# Reading a Binder Interface Along the Strands of a TUDOR Domain

## The surface and its partner

Let's start with the surface that the binder covers. It is a run of neighboring strands with loops at the edge. Much of it is greasy, but it also offers a polar asparagine, exposed backbone, and charged side chains of both signs. The protein is the hypervirulence associated protein TUDOR domain-containing protein from Microvirga, and the sequence here may be one domain of it.

Target sequence: MTTHAFKIGQHVQAKETPLCNMPHGTFSIVNLLPSAADGVPLYHIRRIPDGDERIVRQYEIEVARGGSGDEFGRDERMH

Against it we place a small helical minibinder of 73 residues.

Starting binder sequence: DREKERELVKIFIKVYRQLRENNGEEVDESSLYKTGRMYAKANGLDEKYQFPGSMKEFRKFLRKFRREIFEAQ

A model of the two together, with the target as the first chain:
Amino acid sequence: MTTHAFKIGQHVQAKETPLCNMPHGTFSIVNLLPSAADGVPLYHIRRIPDGDERIVRQYEIEVARGGSGDEFGRDERMH
Amino acid sequence: DREKERELVKIFIKVYRQLRENNGEEVDESSLYKTGRMYAKANGLDEKYQFPGSMKEFRKFLRKFRREIFEAQ
């Protein structure tokens, strides 16, 4: 039984939080992994440009903005 | 030792089962080792148990536990 919120092939990125040290960039979900002992879902992800792979916890990632087609370009405030 | 070895087997069963569910296909030894090691490391389990440090050590481990891991469908 899994509680994974993301699917294989889905594009994700690091959450914008002070506690997230995940590198910038868009990653693709390679595999769902069994939840950690504390019940947190885990993922094997791969960075799209260079293929860098890592394991992350569900709360460290979110849907990638550039990959969703859901844009915020009119309200871009990234300075 | 034996208890840690049995816990390691449980970890590989869990990872194997998830990988099969992900693709619904065969999971070879290399994929299981790579993913299992990454998973264990992410959970701080690789130092707690006698985790195989190489594919060679993993194959040695599998000589004892292959059926339990791959045929635990």

One caution: every structure and every verdict on binding in this talk is computed, and nothing has been measured.

Two binder helices do the work. On helix 1, Lys14, Gln18, Leu19 and Asn22 run along target residues Pro34, Leu33, Leu32, Asn31 and Ile8. On helix 2, Lys34 pairs with target Glu53, Met38 and Ala42 cover target Ile55, and Tyr39 sits over target Leu33, Pro34 and Leu42. Each mutant below changes the working design, meaning the best one so far.

## Helix 1 over the leucine strand

The first mutant combines Q18D on helix 1 with T35S on helix 2. It is predicted to bind far worse, so the starting binder stays the working design. Gln18 lies against target Leu32, Leu33 and Pro34, while Thr35 only grazes Leu33. With both mutations, the model no longer settles on a trustworthy placement. A charged aspartate probably suits this greasy stretch poorly, though the pair was tested together.

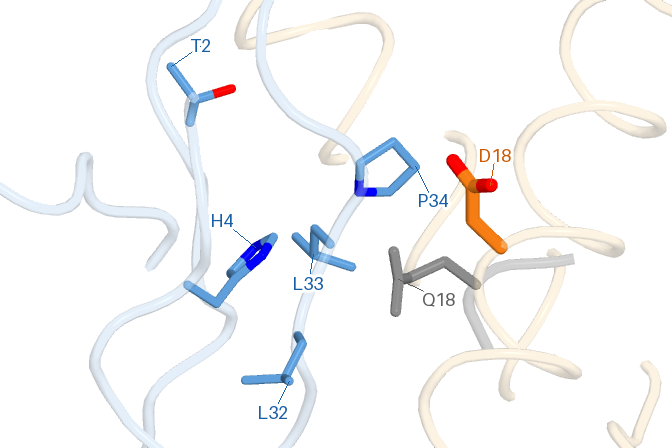
Q18D, with the old side chain in gray, the new one in orange, and target residues including Leu32, Leu33 and Pro34 in blue. These views use one predicted model apiece and draw its polar contacts as dashes; only those that persist from model to model count as bonds in the text.

Next come N22Q on helix 1 and E26P in the following loop. This mutant strongly underperforms in silico, and the working design is unchanged. Asn22 touches target Ile8 and Leu32 and hydrogen-bonds to Asn31 and to the backbone of Leu32. Gln22 keeps the packing but loses both hydrogen bonds, which may explain much of the drop. Residue 26 has no steady target contact before or after, but a share for the proline can't be excluded.

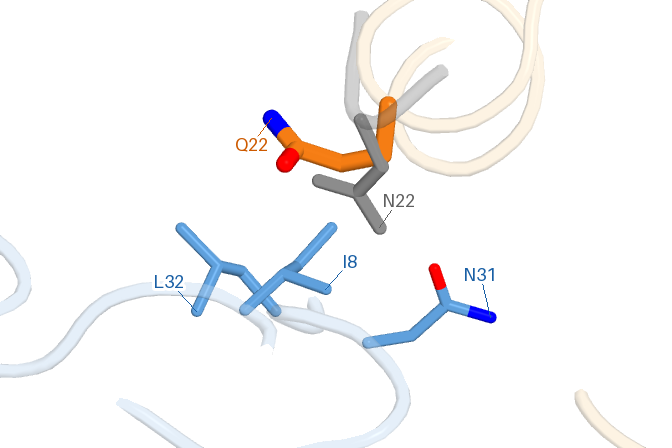
N22Q beside target residues Ile8, Asn31 and Leu32.

Now Q18Y meets K34Y, one mutation on each helix. The mutant is expected to be much the poorer binder, and we keep what we had. Position 18 loses its modelled place by the leucines, and position 34 loses its salt bridge with target Glu53; no reliable pose replaces them. Tyrosine has no positive charge to offer Glu53, a likely part of the problem, but the two changes can't be separated.

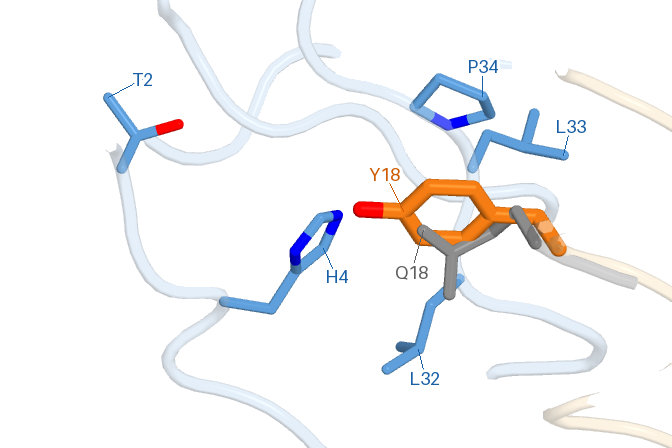
Q18Y beside target residues including Leu32, Leu33 and Pro34.

## The two ends of the patch

The next mutant carries N23H, late in helix 1, and N43Q, on helix 2. It is predicted to bind better and becomes the working design. Asn23 had no steady target contact; His23 packs against target Ile8 and hydrogen-bonds to Asn31. Asn43 had only light touches, and Gln43 now packs on target Ala36 and Leu42. Larger side chains probably fill space at both ends, but the gain belongs to the pair.

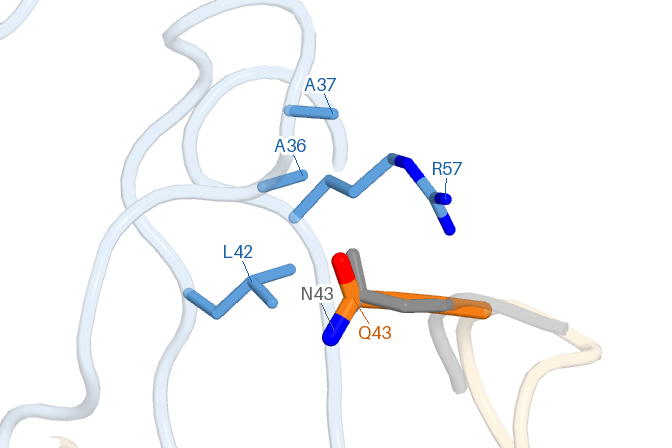
N43Q beside target residues Ala36, Ala37, Leu42 and Arg57.

On that background, K34Y and Y39K both fall on helix 2. The outcome is a large predicted loss, and the working design holds. Lys34 bridges to target Glu53, although it also sits near the like-charged Arg46. Tyr39 packs on target Leu33, Pro34 and Leu42 and hydrogen-bonds to the backbone of Pro34 and Ser35. Neither new side chain has a dependable modelled position. The mutant removes a charge where an acid waits and puts one where the surroundings are largely greasy, a plausible double mismatch.

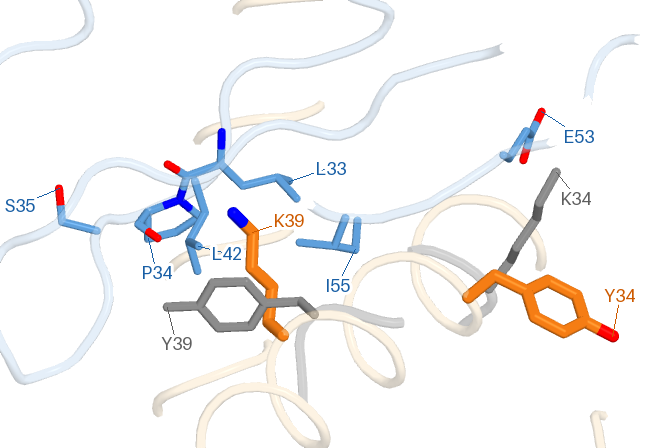
Y39K and K34Y laid onto the earlier design's pose, with target residues including Leu33, Pro34, Leu42 and Glu53.

L19K on helix 1 then joins Q43R on helix 2. This pair is predicted to be harmful, by a plain margin rather than a large one, and is not carried forward. Leu19 packs on target Asn31, whereas Lys19 merely brushes it. Arg43 keeps the contacts of Gln43 with target Ala36 and Leu42. The weaker contact at position 19 is the more visible clue, though not proof that it is to blame.

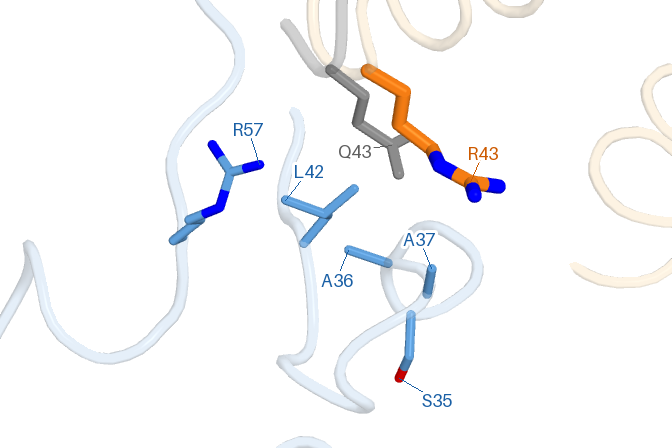
Q43R beside target residues including Ala36, Leu42 and Arg57.

D1S, at the binder's loose front end, comes with T35I on helix 2. Together they outperform the working design in silico and replace it. Residue 1 has no steady target contact either way. Thr35 had only light contact with target Leu33 and His44, and Ile35 packs on both. His23 also gains a hydrogen bond to the backbone of target Val30. A larger greasy side chain beside Leu33 is the likeliest source of the gain.

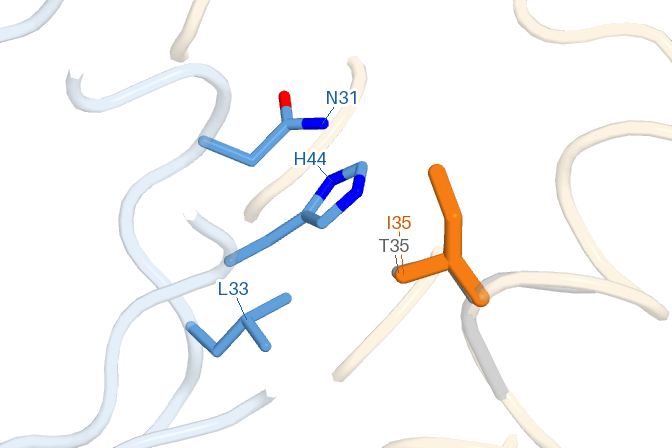
T35I beside target residues Asn31, Leu33 and His44.

## Helix 2 and the rim around Ile55

S31Y and A42H, both on helix 2, come next. The mutant is predicted to bind about as well as its parent, so the parent stays. Tyr31 gains a hydrogen bond to target Asn31, and His42 keeps Ala42's packing on Ile55 while adding Arg57. Meanwhile, His23 loses its packing on Ile8 and its bond to the backbone of Val30. Gains and losses may roughly cancel.

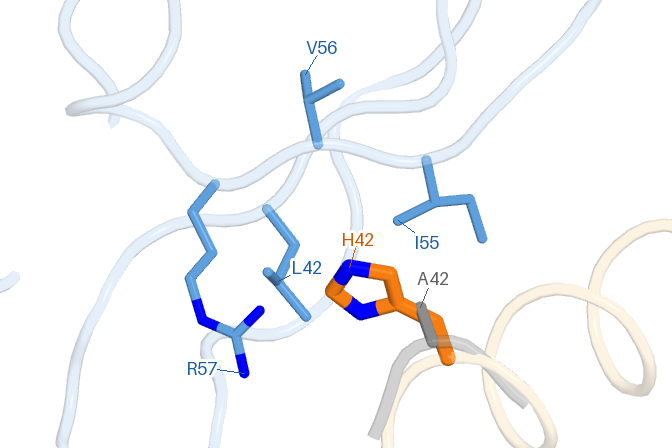
A42H beside target residues Leu42, Ile55, Val56 and Arg57.

A42H returns, now with K14A on helix 1. Again the pair looks harmless in the prediction, with no real change, and the working design stands. His42 once more reaches target Ile55 and Arg57. Ala14, though much smaller than lysine, still packs on target Pro34, which suggests that the lysine's charge matters little here.

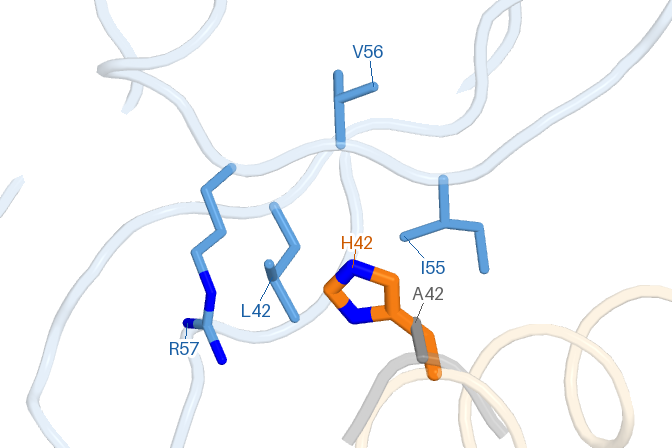
A42H, here from the mutant that also carries K14A, beside target residues Leu42, Ile55, Val56 and Arg57.

Q18D also returns, this time beside I35G. The mutant is expected to bind far worse, and the working design remains. Gln18 covers target Leu32, Leu33 and Pro34, and Ile35 covers Leu33 and His44; in the mutant, neither position can be placed with confidence. Glycine has no side chain to cover a greasy neighbor, and aspartate adds charge, so both may contribute.

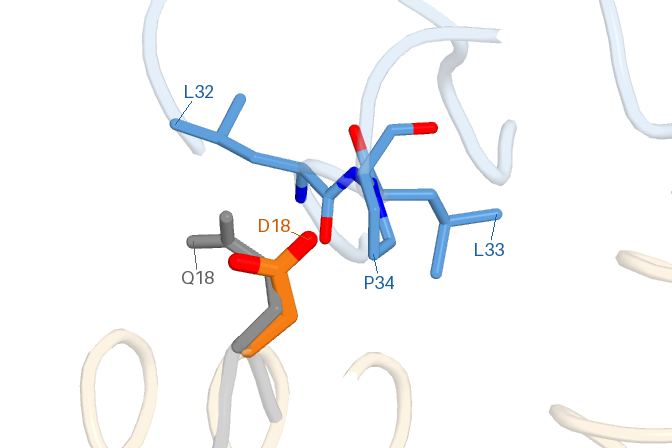
Q18D laid onto the earlier design's pose, with target residues Leu32, Leu33 and Pro34.

S31Y reappears with Y39W, a swap of one aromatic for another. The prediction is level with the working design, which we keep. Tyr31 again hydrogen-bonds to target Asn31. Trp39 preserves Tyr39's packing on Leu33, Pro34 and Leu42, and its hydrogen bond to the backbone of Pro34. The shared aromatic character probably explains why so little changes.

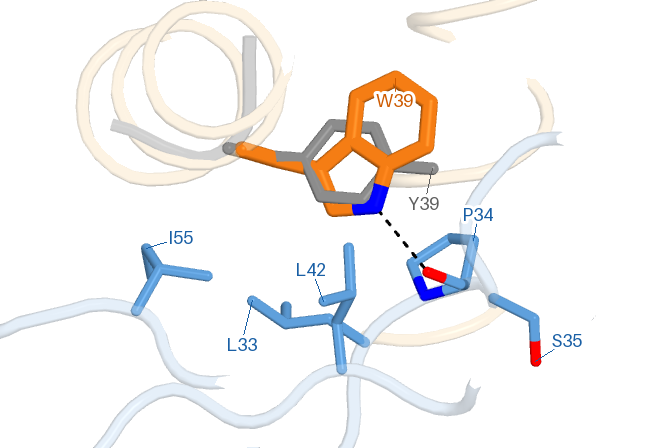
Y39W beside target residues including Leu33, Pro34, Leu42 and Ile55.

## Leu19, Lys34 and the far side of helix 1

L19H on helix 1 is paired with K34R on helix 2. This is a much poorer predicted binder, and it is set aside. His19 only skims target Asn31. Arg34 is still positively charged, yet the modelled salt bridge with Glu53 is gone, and His23 loses its contacts with Ile8 and the Val30 backbone. Charge alone, it seems, doesn't secure the pairing with Glu53.

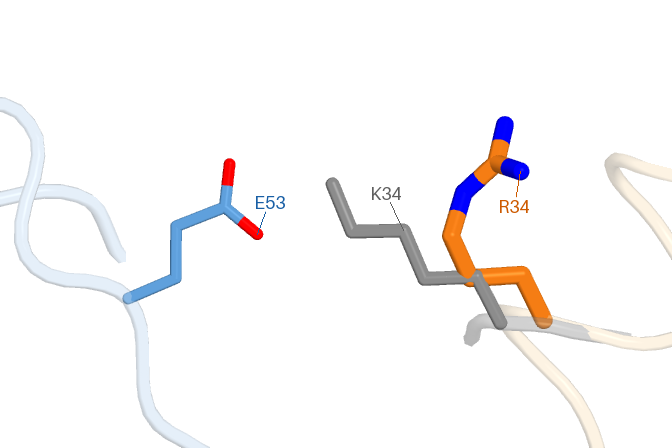
K34R beside target residue Glu53.

K14A comes back with R67A, on helix 4. The pair is predicted to be harmless, about equal to the working design, which stays in place. Ala14 again packs on target Pro34. Residue 67 has no steady target contact as arginine or as alanine, which fits the flat result.

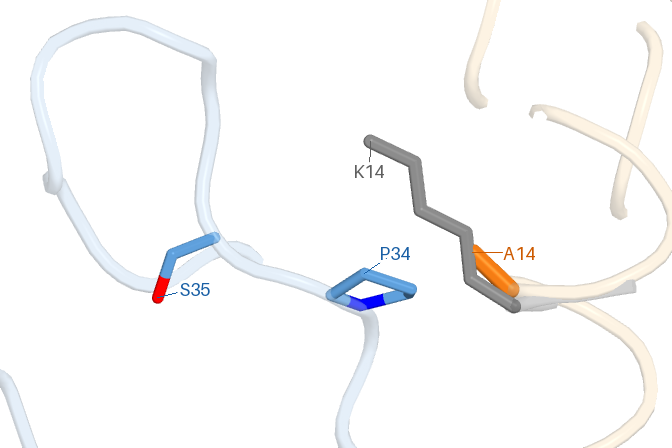
K14A beside target residues Pro34 and Ser35.

V15T and N22I sit together on helix 1. They are expected to hurt badly, and the working design is untouched. Val15 only grazes target Pro34, but Asn22 packs on Ile8, Asn31 and Leu32 and hydrogen-bonds to Asn31 and the Leu32 backbone. The mutant has no pose we can trust. Isoleucine's side chain can't make those hydrogen bonds, a likely reason for the fall.

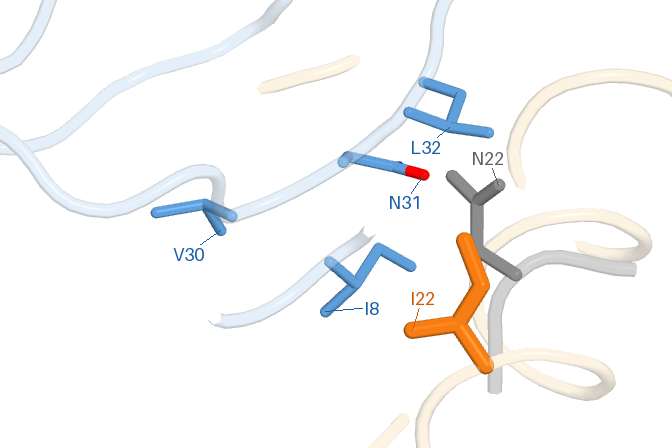
N22I beside target residues Ile8, Val30, Asn31 and Leu32.

V15I then accompanies L19Q, also on helix 1. The mutant is predicted to bind worse, though not drastically, so it is dropped. Ile15 packs more firmly on target Pro34. Gln19 trades Leu19's packing on Asn31 for faint touches on Asn31, Leu32 and Leu33, and His23 loses its contacts with Ile8 and the Val30 backbone. The better contact at 15 evidently doesn't make up for the rest.

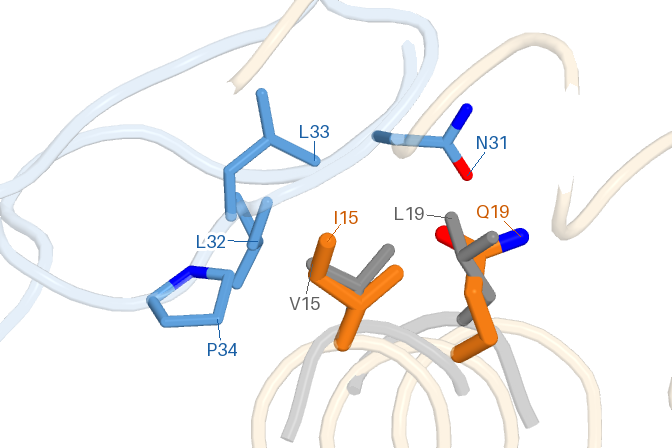
L19Q and V15I beside target residues Asn31, Leu32, Leu33 and Pro34.

L19A comes with K34I. The computed drop is large, and the working design holds. Ala19 loses steady contact with target Asn31, and Ile34 loses the salt bridge with Glu53. One side chain is probably too small and the other lacks charge, but their shares can't be told apart.

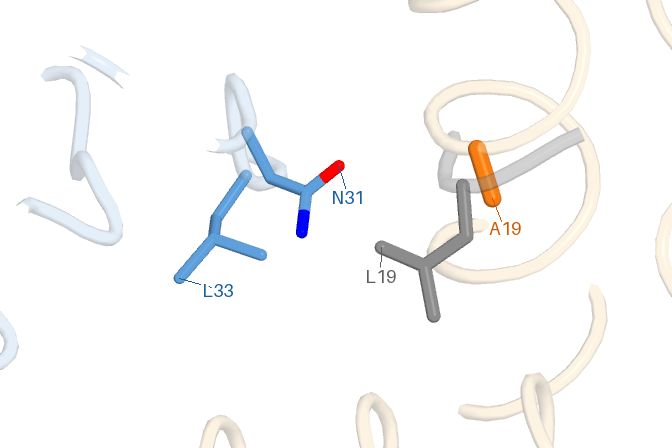
L19A beside target residues Asn31 and Leu33.

V15Y is joined by N22M. This mutant also underperforms heavily in silico and is not adopted. The model gives no dependable position for either new side chain. Methionine, like isoleucine before it, can't replace asparagine's hydrogen bonds to target Asn31 and the Leu32 backbone, though the bulky Tyr15 could also be at fault.

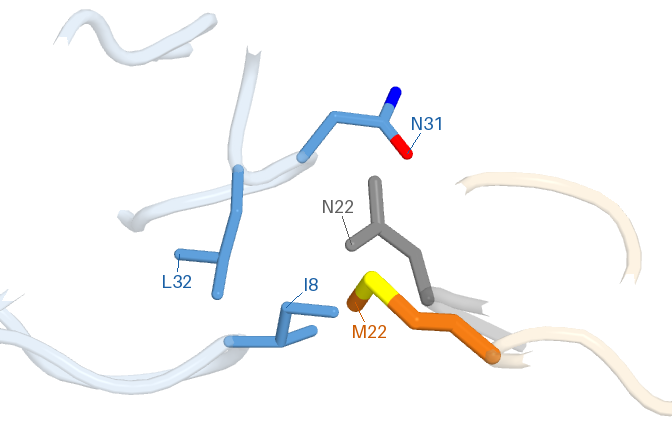
N22M laid onto the earlier design's pose, with target residues Ile8, Asn31 and Leu32.

The best design is therefore the starting binder plus N23H, N43Q, D1S and T35I, and it is predicted to bind far better than the start.

Final binder sequence: SREKERELVKIFIKVYRQLRENHGEEVDESSLYKIGRMYAKAQGLDEKYQFPGSMKEFRKFLRKFRREIFEAQ

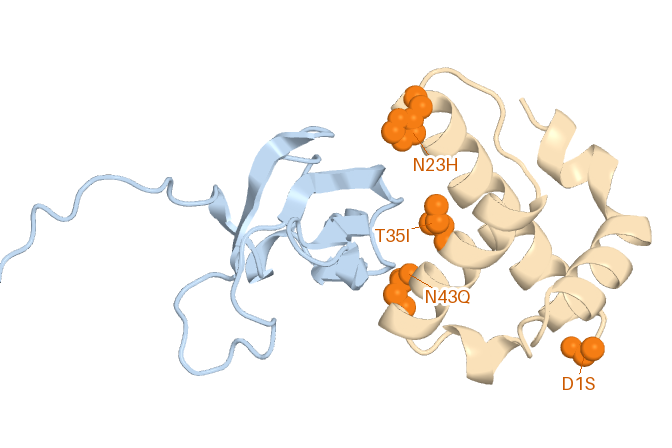
The whole final complex, with the target in pale blue, the binder in pale orange, and the side chains that differ from the start as orange spheres.

## What this target wants from a binder

The predictions favor an asparagine at position 22, facing target Asn31 and the Leu32 backbone. Glutamine, isoleucine and methionine all come with large losses, each alongside a second mutation. They also favor Gln18 over aspartate or tyrosine beside Leu32, Leu33 and Pro34, and Leu19 over lysine, histidine, glutamine or alanine near Asn31, with the same doubt about partners.

On helix 2, keep Lys34 for Glu53: tyrosine, arginine and isoleucine all appear in much weaker mutants. Keep an aromatic at 39, where tryptophan does as well as tyrosine and lysine appears only in a failing pair. Isoleucine at 35 is favored for packing on Leu33 and His44.

At the ends of the patch, His23 and Gln43 arrive together in a better predicted binder, so their separate worth is open. Positions 14 and 42 look forgiving, since alanine and histidine, respectively, change little there.

What to avoid, as far as these models can tell, is giving up the hydrogen bonds at 22 or the salt bridge at 34, and placing a charge against the greasy strand at 18.